The target was the phenylacetic acid degradation protein from Pseudomonadota.

Target sequence: MPVATALDALPRPPCAELLGWHVLDADIEKGWIRIGFEGRPEFLNPSGYVQGGLLAAMLDDAMGPAVFAMTEGRMYTVTMDMNVSYLAPAKPGPLFGEGRVVQLGRSVGFLEATLTDADGVLLARATSTARLVASEKAVTSLAARSA

Starting minibinder: SMTKEEKIENALGQMERALAMLKTFNQEDKEAVAKEKGLTKEDEAQLDKDLEEDKKYVREYFTREIEKIKAEN

The predicted pose of the binder on its target:
């Protein structure tokens, strides 16, 4: 059973369904989270590997949730900048992201992530700088748009 | 693998992009306040103060990151 987090109360955005995003584990106090993803056949390039842009989306979607979980749902992130290193080709199938809060300031957070396959091979890593926004404003805006 | 010089250049680039985005967010925040309730001189001054504090924080963070890179073997 995955650890309960504040993410459990959020409506799932459509991108989470697309990426197969689901929480596997978390250490809320350390600002660490582990996320499962699906490397779907629809994501493959002509060589049969998951496109790098989709891997970048998975990395981003491991980092933001780490902040939301660590802040117990009080802060949401808007990515300002992301640096991705692609280290090995990603076969289709289950993929695993780990997101970590490196440091949080008043309105800016610094985050990092890795993405691995089922064999534990490191496929990619990322760092990001994110704007921190109070979740009441962000969540209310998302709920209003969905309604 | 990246050299020390390449890591420093990447960190500097990340810092400059973050500083540029903070300026954009400051303008967006001013526009949002103006639409919601009107932008007073006091509101504008506070948002500009917040911008300068956030820029300082970003510069300090990346300065520390660069010092860590310089300290590597």
């Amino acid at each position: 059973m995955p650890v309960a987090t504040a993410l459990d109360a959020l409506p799932r955005p459509p991108c989470a369904e697309l990426l197969g995003w689901h929480v596997l584990d978390a250490d809320i106090e350390k600002g660490w989270i582990r996320i499962g993803f699906e490397g779907r056949p629809e994501f493959l390039n002509p060589s049969g590997y998951v496109q790098g842009g989709l891997l970048a989306a998975m990395l981003d979607d491991a980092m933001g949730p780490a902040v939301f979980a660590m802040t117990e749902g009080r802060m949401y992130t808007v990515t300002m900048d992301m640096n991705v290193s692609y280290l090995a080709p990603a076969k289709p199938g289950p993929l695993f992201g780990e997101g970590r809060v490196v440091q949080l300031g008043r309105s800016v957070g610094f985050l990092e992530a890795t993405l691995t396959d089922a064999d534990g091979v490191l496929l990619a890593r990322a760092t990001s700088t994110a704007r921190l926004v109070a979740s009441e404003k962000a969540v209310t805006s998302l709920a209003a748009r969905s309604a | 693998s990246m050299t020390k010089e390449e890591k420093i250049e990447n960190a500097l680039g990340q810092m400059e992009r973050a500083l540029a985005m903070l300026k954009t967010f400051n303008q967006e925040d001013k526009e949002a306040v103006a639409k919601e309730k009107g932008l007073t001189k006091e509101d504008e001054a506070q948002l500009d103060k917040d911008l300068e504090e956030d820029k300082k924080y970003v510069r300090e963070y990346f300065t520390r990151e660069i010092e860590k890179i310089k300290a590597e073997n």

All structures and outcomes described here were computed rather than measured, and remain likely but unverified predictions.

## Variant 1: N10→L and R17→L

Under the binder swaps N10→L and R17→L, predicted binding was worse. Both sat in helix 1, where N10 had only grazed target N83 and R17 had formed a salt bridge with target D81. The variant had no reliable placement on the target. Leucine cannot pair with an aspartate, so losing the bridge was a likely cause, although the swaps were not separated. The starting design remained the parent sequence.

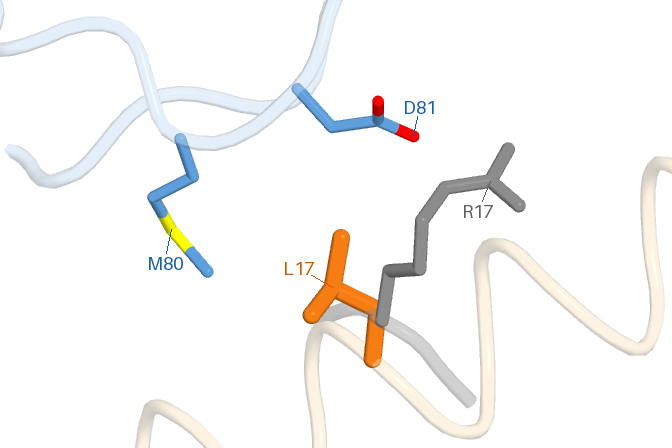
R17→L beside target M80 and D81, with the old side chain in gray, the new one in orange and target residues in blue. In every panel, a dashed line is a polar contact in that particular model; the description keeps to bonds found in a majority of the models.

## Variant 2: D29→E and Y61→H

What D29→E and Y61→H did, basically, was leave predicted binding as it was. In helix 1, D29 had paired with target R131, whereas the longer E29 paired with target R106. In helix 2, H61 rested against target F110 as the tyrosine had, and binder Y57 lost its hydrogen bond to the backbone of target G105. Retaining a charge pair and a ring contact may have kept things level. Neither swap was kept.

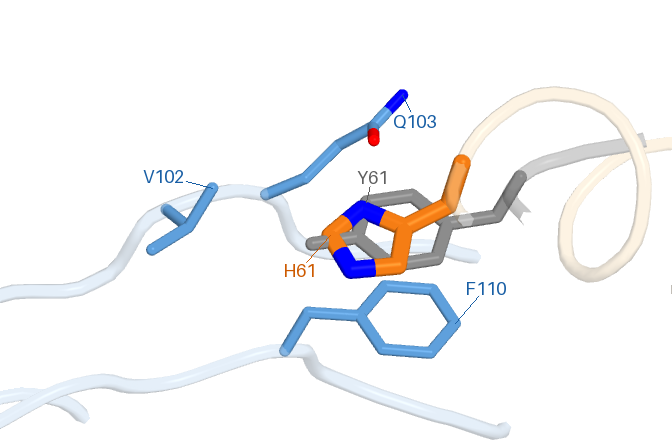
Y61→H with target V102, Q103 and F110.

## Variant 3: F25→D and D54→G

With F25→D and D54→G, the binder's modelled grip was far looser than before. F25 had lain against target M80 and R131, while D54 in helix 2 had made a salt bridge to target R106 and a hydrogen bond to target S107. No dependable complex emerged. Either swap could have been responsible: aspartate put a charge where a ring had met methionine, and glycine removed a bonding side chain while possibly weakening the helix. Both were dropped.

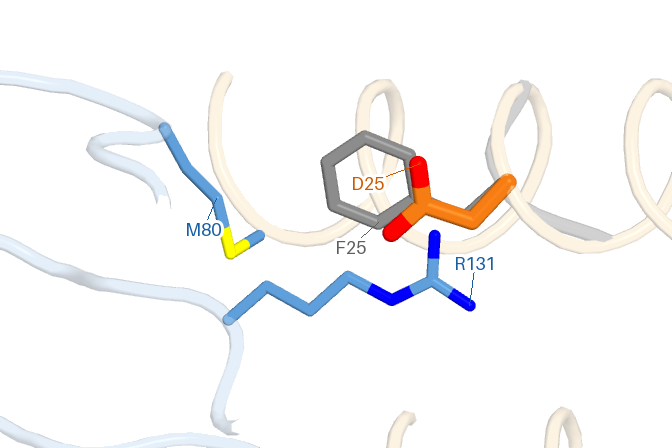
F25→D near target M80 and R131, with the variant laid onto the parent's pose.

## Variant 4: F25→L

F25→L was a predicted loss for binding. The phenylalanine had spanned target M80 and R131, and with leucine the binder's position became uncertain. Since leucine is also hydrophobic, the site seemed to need the size or flat face of a ring, which can lie along both methionine and arginine. The parent sequence kept F25.

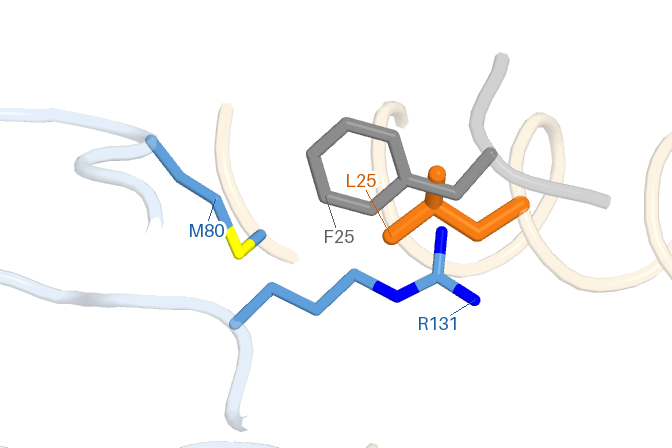
F25→L beside target M80 and R131.

## Variant 5: A18→V and D54→N

With A18→V and D54→N in place, the binder was expected to bind far worse. A18 in helix 1 had just brushed target M80 and T129, and D54 had engaged target R106 and S107. The new contacts could not be trusted. Branched valine may have crowded the interface, or neutral asparagine may have cost an important salt bridge. Neither was carried forward.

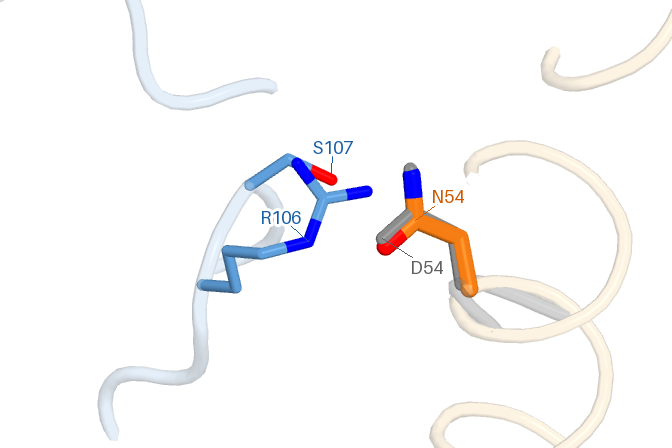
D54→N near target R106 and S107, with the variant superimposed on the parent's pose.

## Variant 6: R17→I

Under R17→I, computed binding was worse, and the variant had no well-defined binding position. Isoleucine lacks both the reach and the charge that had let arginine pair with target D81. Because this swap came alone, it pointed more directly to the value of that salt bridge. R17 stayed.

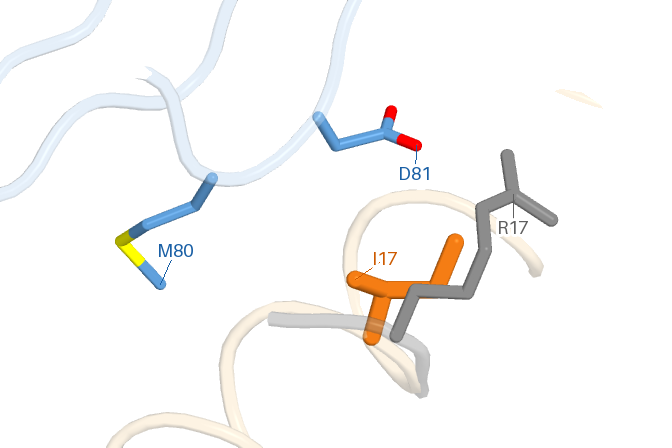
R17→I with target M80 and D81.

## Variant 7: M21→T and F25→W

What M21→T and F25→W did together was reduce predicted binding. M21 in helix 1 had made only glancing contact with target M80, while F25 had covered that residue and target R131. The variant's placement was unclear. Tryptophan, though aromatic, may have been too bulky, and threonine, which is polar and a poor helix former, may also have contributed. The parent sequence was unchanged.

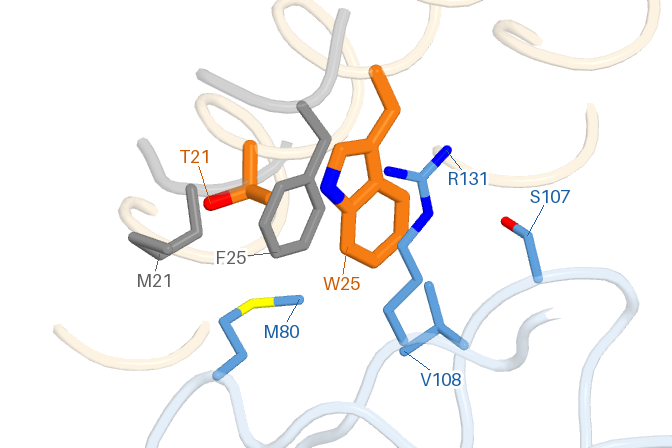
F25→W and M21→T among target M80, S107, V108 and R131.

## Variant 8: M21→G and F25→L

The variant carrying M21→G and F25→L had a looser predicted grip than the parent sequence. Both swaps took away nonpolar surface facing target M80, and no convincing complex resulted. F25→L had already been unfavorable alone, so the outcome said little about glycine at position 21. Both were discarded.

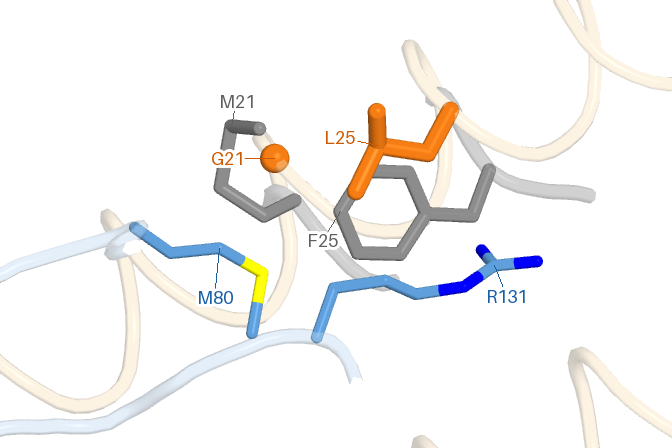
F25→L and M21→G near target M80 and R131.

## Variant 9: V58→F

V58→F was a large loss for modelled binding. V58 in helix 2 had nestled against target V108, a match between small hydrophobic side chains. The variant could not be placed with confidence, and a plausible reading was that the ring needed more room than this spot offered. V58 was retained.

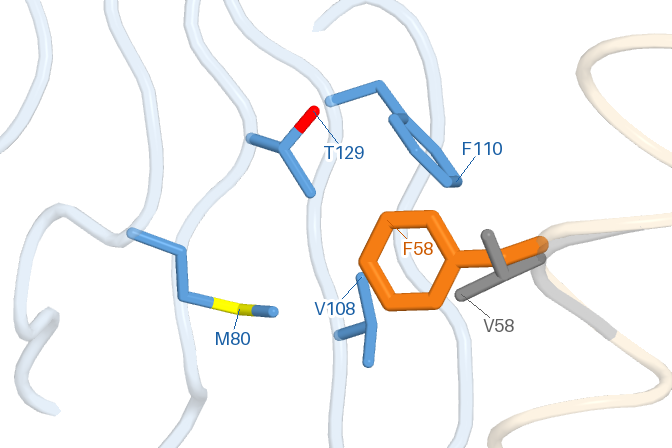
V58→F among target M80, V108, F110 and T129, with the variant laid onto the parent's pose.

## Variant 10: M21→V

With M21→V in place, the binder was predicted to bind about the same. Valine sat against target M80, which methionine had only skimmed, and binder D54 gained contact with target V108. Position 21 thus appeared to tolerate a shorter hydrophobic residue, although the added contacts brought no clear benefit. The parent sequence kept M21.

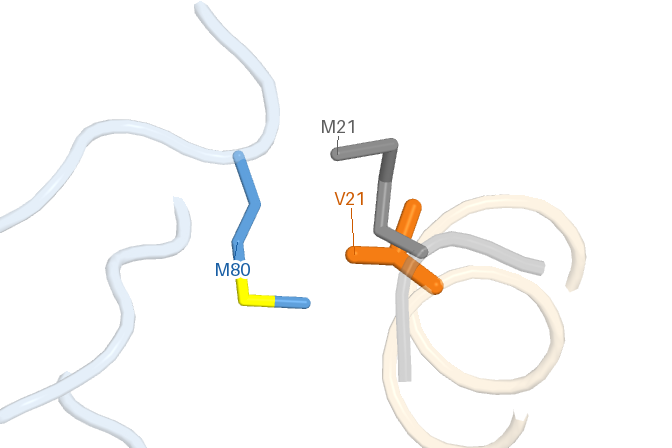
M21→V beside target M80.

## Variant 11: F25→L and D50→E

Under F25→L and D50→E, predicted binding was far worse. F25 had rested on target M80 and R131, and D50 in helix 2 had held target R106 through a salt bridge, a backbone hydrogen bond and close packing. No reliable arrangement replaced these contacts. The drop exceeded that for F25→L alone, suggesting that the longer acid added a cost, at least once the ring was gone. Neither swap was adopted.

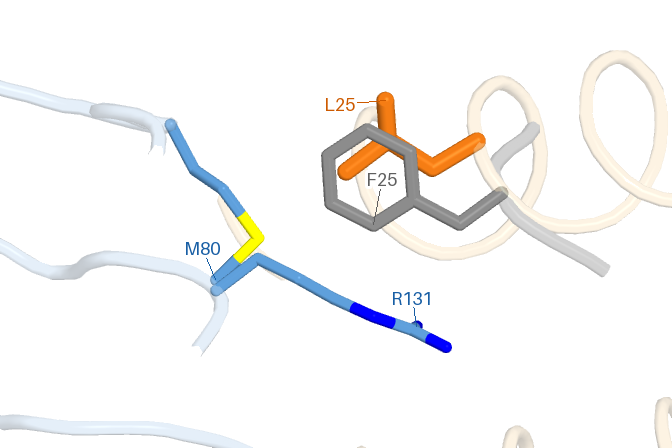
F25→L with target M80 and R131.

## Variant 12: L22→R

What L22→R did was sharply reduce computed binding. L22 in helix 1 had made a hydrophobic contact with target M80, and the arginine variant had no clear binding position. Burying a long, charged side chain there was probably costly, perhaps more so on a target surface that already carried R106 and R131. L22 stayed.

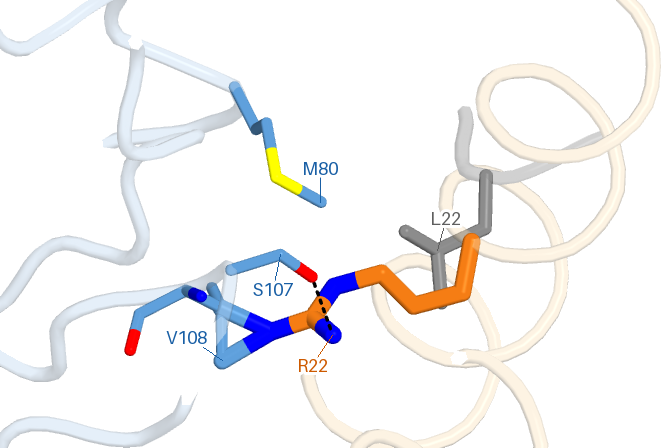
L22→R near target M80, S107 and V108.

## Variant 13: D50→E and Y61→F

With D50→E and Y61→F, the modelled grip was not appreciably tighter or looser than before. E50 kept the backbone hydrogen bond and packing with target R106 but lost the salt bridge. F61 stayed against target F110 and also reached target V102. The changes may have offset each other, or each may have mattered little. The parent sequence stood.

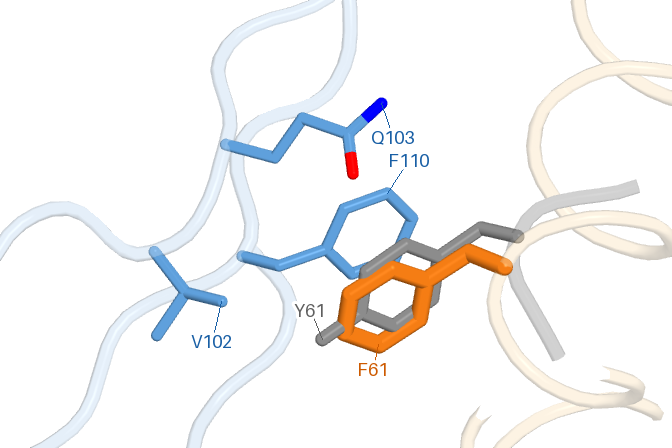
Y61→F with target V102, Q103 and F110.

## Variant 14: M21→V and F62→D

The pairing of M21→V and F62→D was a large predicted loss for binding. F62 in helix 2 had met target F110 ring to ring, and the variant's contacts were uncertain. M21→V, next to target M80, had been neutral alone, so F62→D was the likelier cause: aspartate is a poor partner for an aromatic, nonpolar patch. Both were dropped.

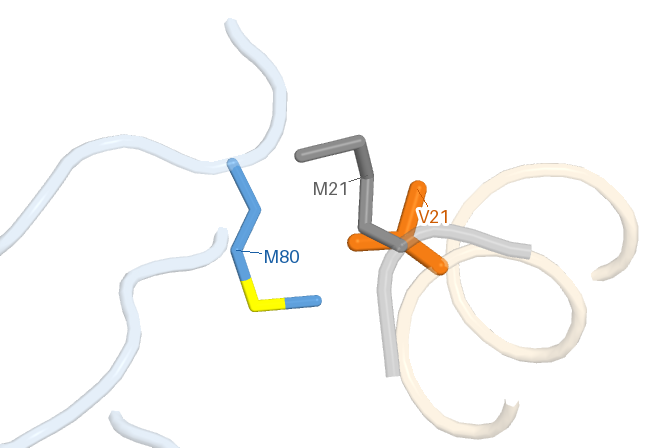
M21→V next to target M80.

## Variant 15: N10→Q and F25→Y

With N10→Q and F25→Y in place, the binder was expected to bind better. Where N10 had scarcely reached target N83, the longer Q10 lay against it and formed a hydrogen bond. Y25 preserved the ring contacts with target M80 and R131, and binder Q14 gained a hydrogen bond to target T127. The new polar contacts offered a plausible explanation, but neither swap could be credited alone. Both entered the parent sequence.

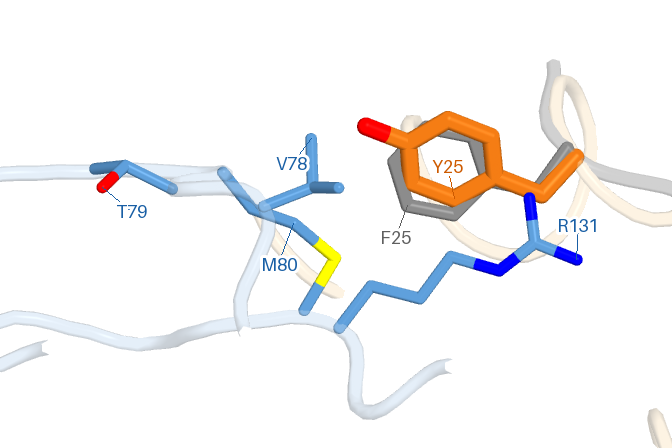
F25→Y among target V78, T79, M80 and R131.

## Variant 16: M21→R and Y61→H

Under M21→R and Y61→H, predicted binding was worse than for the new parent sequence. In that parent, M21 had leaned on target M80, and Y61 on target V102, Q103 and F110. R21 kept its contact with target M80 and added a hydrogen bond to that residue's backbone. H61 hydrogen-bonded to target Q103 but packed only against target F110. The smaller ring's reduced coverage, or a charge beside methionine, may have outweighed the new bonds. Neither swap was kept.

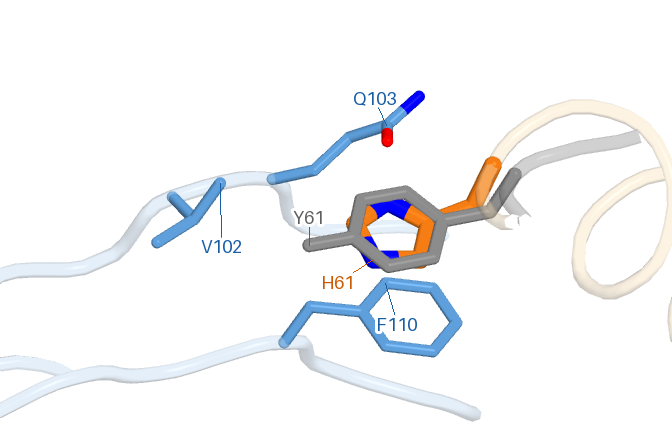
Y61→H beside target V102, Q103 and F110.

## Variant 17: Q10→F and R17→E

What Q10→F and R17→E did, basically, was cut modelled binding steeply, leaving no trustworthy complex. Phenylalanine could not reproduce the hydrogen bond from Q10 to target N83, and glutamate put a like charge where R17 had paired with target D81. Repulsion would fit the milder losses seen with uncharged residues at position 17, though Q10→F may have shared the blame. Both were discarded.

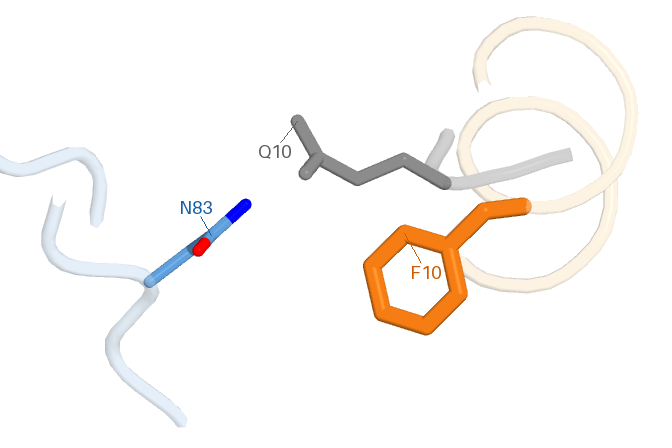
Q10→F beside target N83.

## Variant 18: Y25→R and Y61→Q

The variant with Y25→R and Y61→Q had a far looser predicted grip, and its position on the target was unresolved. The swaps removed a ring from each helix, one covering target M80 and R131 and the other target V102, Q103 and F110. Lost packing probably hurt, and R25 may also have been repelled by target R131. Both tyrosines stayed.

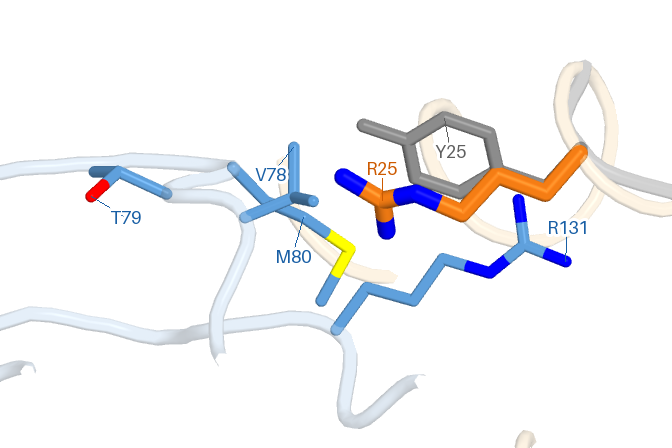
Y25→R near target V78, T79, M80 and R131, with the variant superimposed on the parent's pose.

## Variant 19: A18→S

A18→S was a large gain for predicted binding. Alanine had made only faint contact with target M80 and T129, whereas serine fitted against T129 and hydrogen-bonded to it. A helical turn away, binder Q14 gained packing and a hydrogen bond with target D81, plus a hydrogen bond to the backbone of target T127. Serine probably supplied a partner for the threonine hydroxyl with little added bulk, helping helix 1 settle onto the strands. The swap was kept.

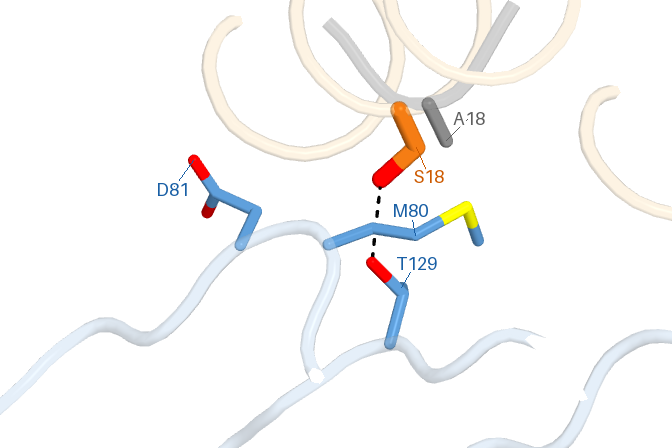
A18→S with target M80, D81 and T129.

## Best design

The best design carried N10→Q, A18→S and F25→Y. It was predicted to bind far better than the start, with a confidently modelled interface.

Final sequence: SMTKEEKIEQALGQMERSLAMLKTYNQEDKEAVAKEKGLTKEDEAQLDKDLEEDKKYVREYFTREIEKIKAEN

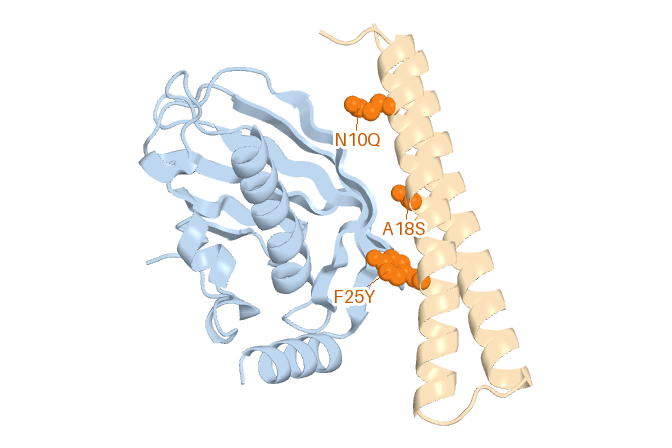
The whole final complex, with the target in pale blue, the binder in pale orange and the side chains that differ from the start as orange spheres.

## What the target wanted from a binder

The predictions favored hydrophobic side chains of matching size over target M80, V108 and F110. On the binder, that meant leucine at 22, tyrosine or phenylalanine at 25, a small residue such as valine at 58, and rings at 61 and 62. Position 21 accepted methionine or valine.

Around that patch, they favored complementary polar groups. In helix 1, these were a small hydroxyl at 18 for target T129, a positive charge at 17 for target D81, glutamine at 14 for target D81 and T127, and possibly glutamine at 10 for target N83. Acids faced the target's arginines in the final model, with binder D29 paired to target R131 and binder D50, E53 and D54 to target R106. Binder Y57 and R64 hydrogen-bonded to target Q103, although they, like Q14 and E53, were never swapped.

The predictions argued against removing the charge at binder position 17, losing the ring at 25, adding a ring at 58, or introducing a charge at 22 and probably 62. Removing the acid at 54 also looked risky, though it was only tested alongside other swaps.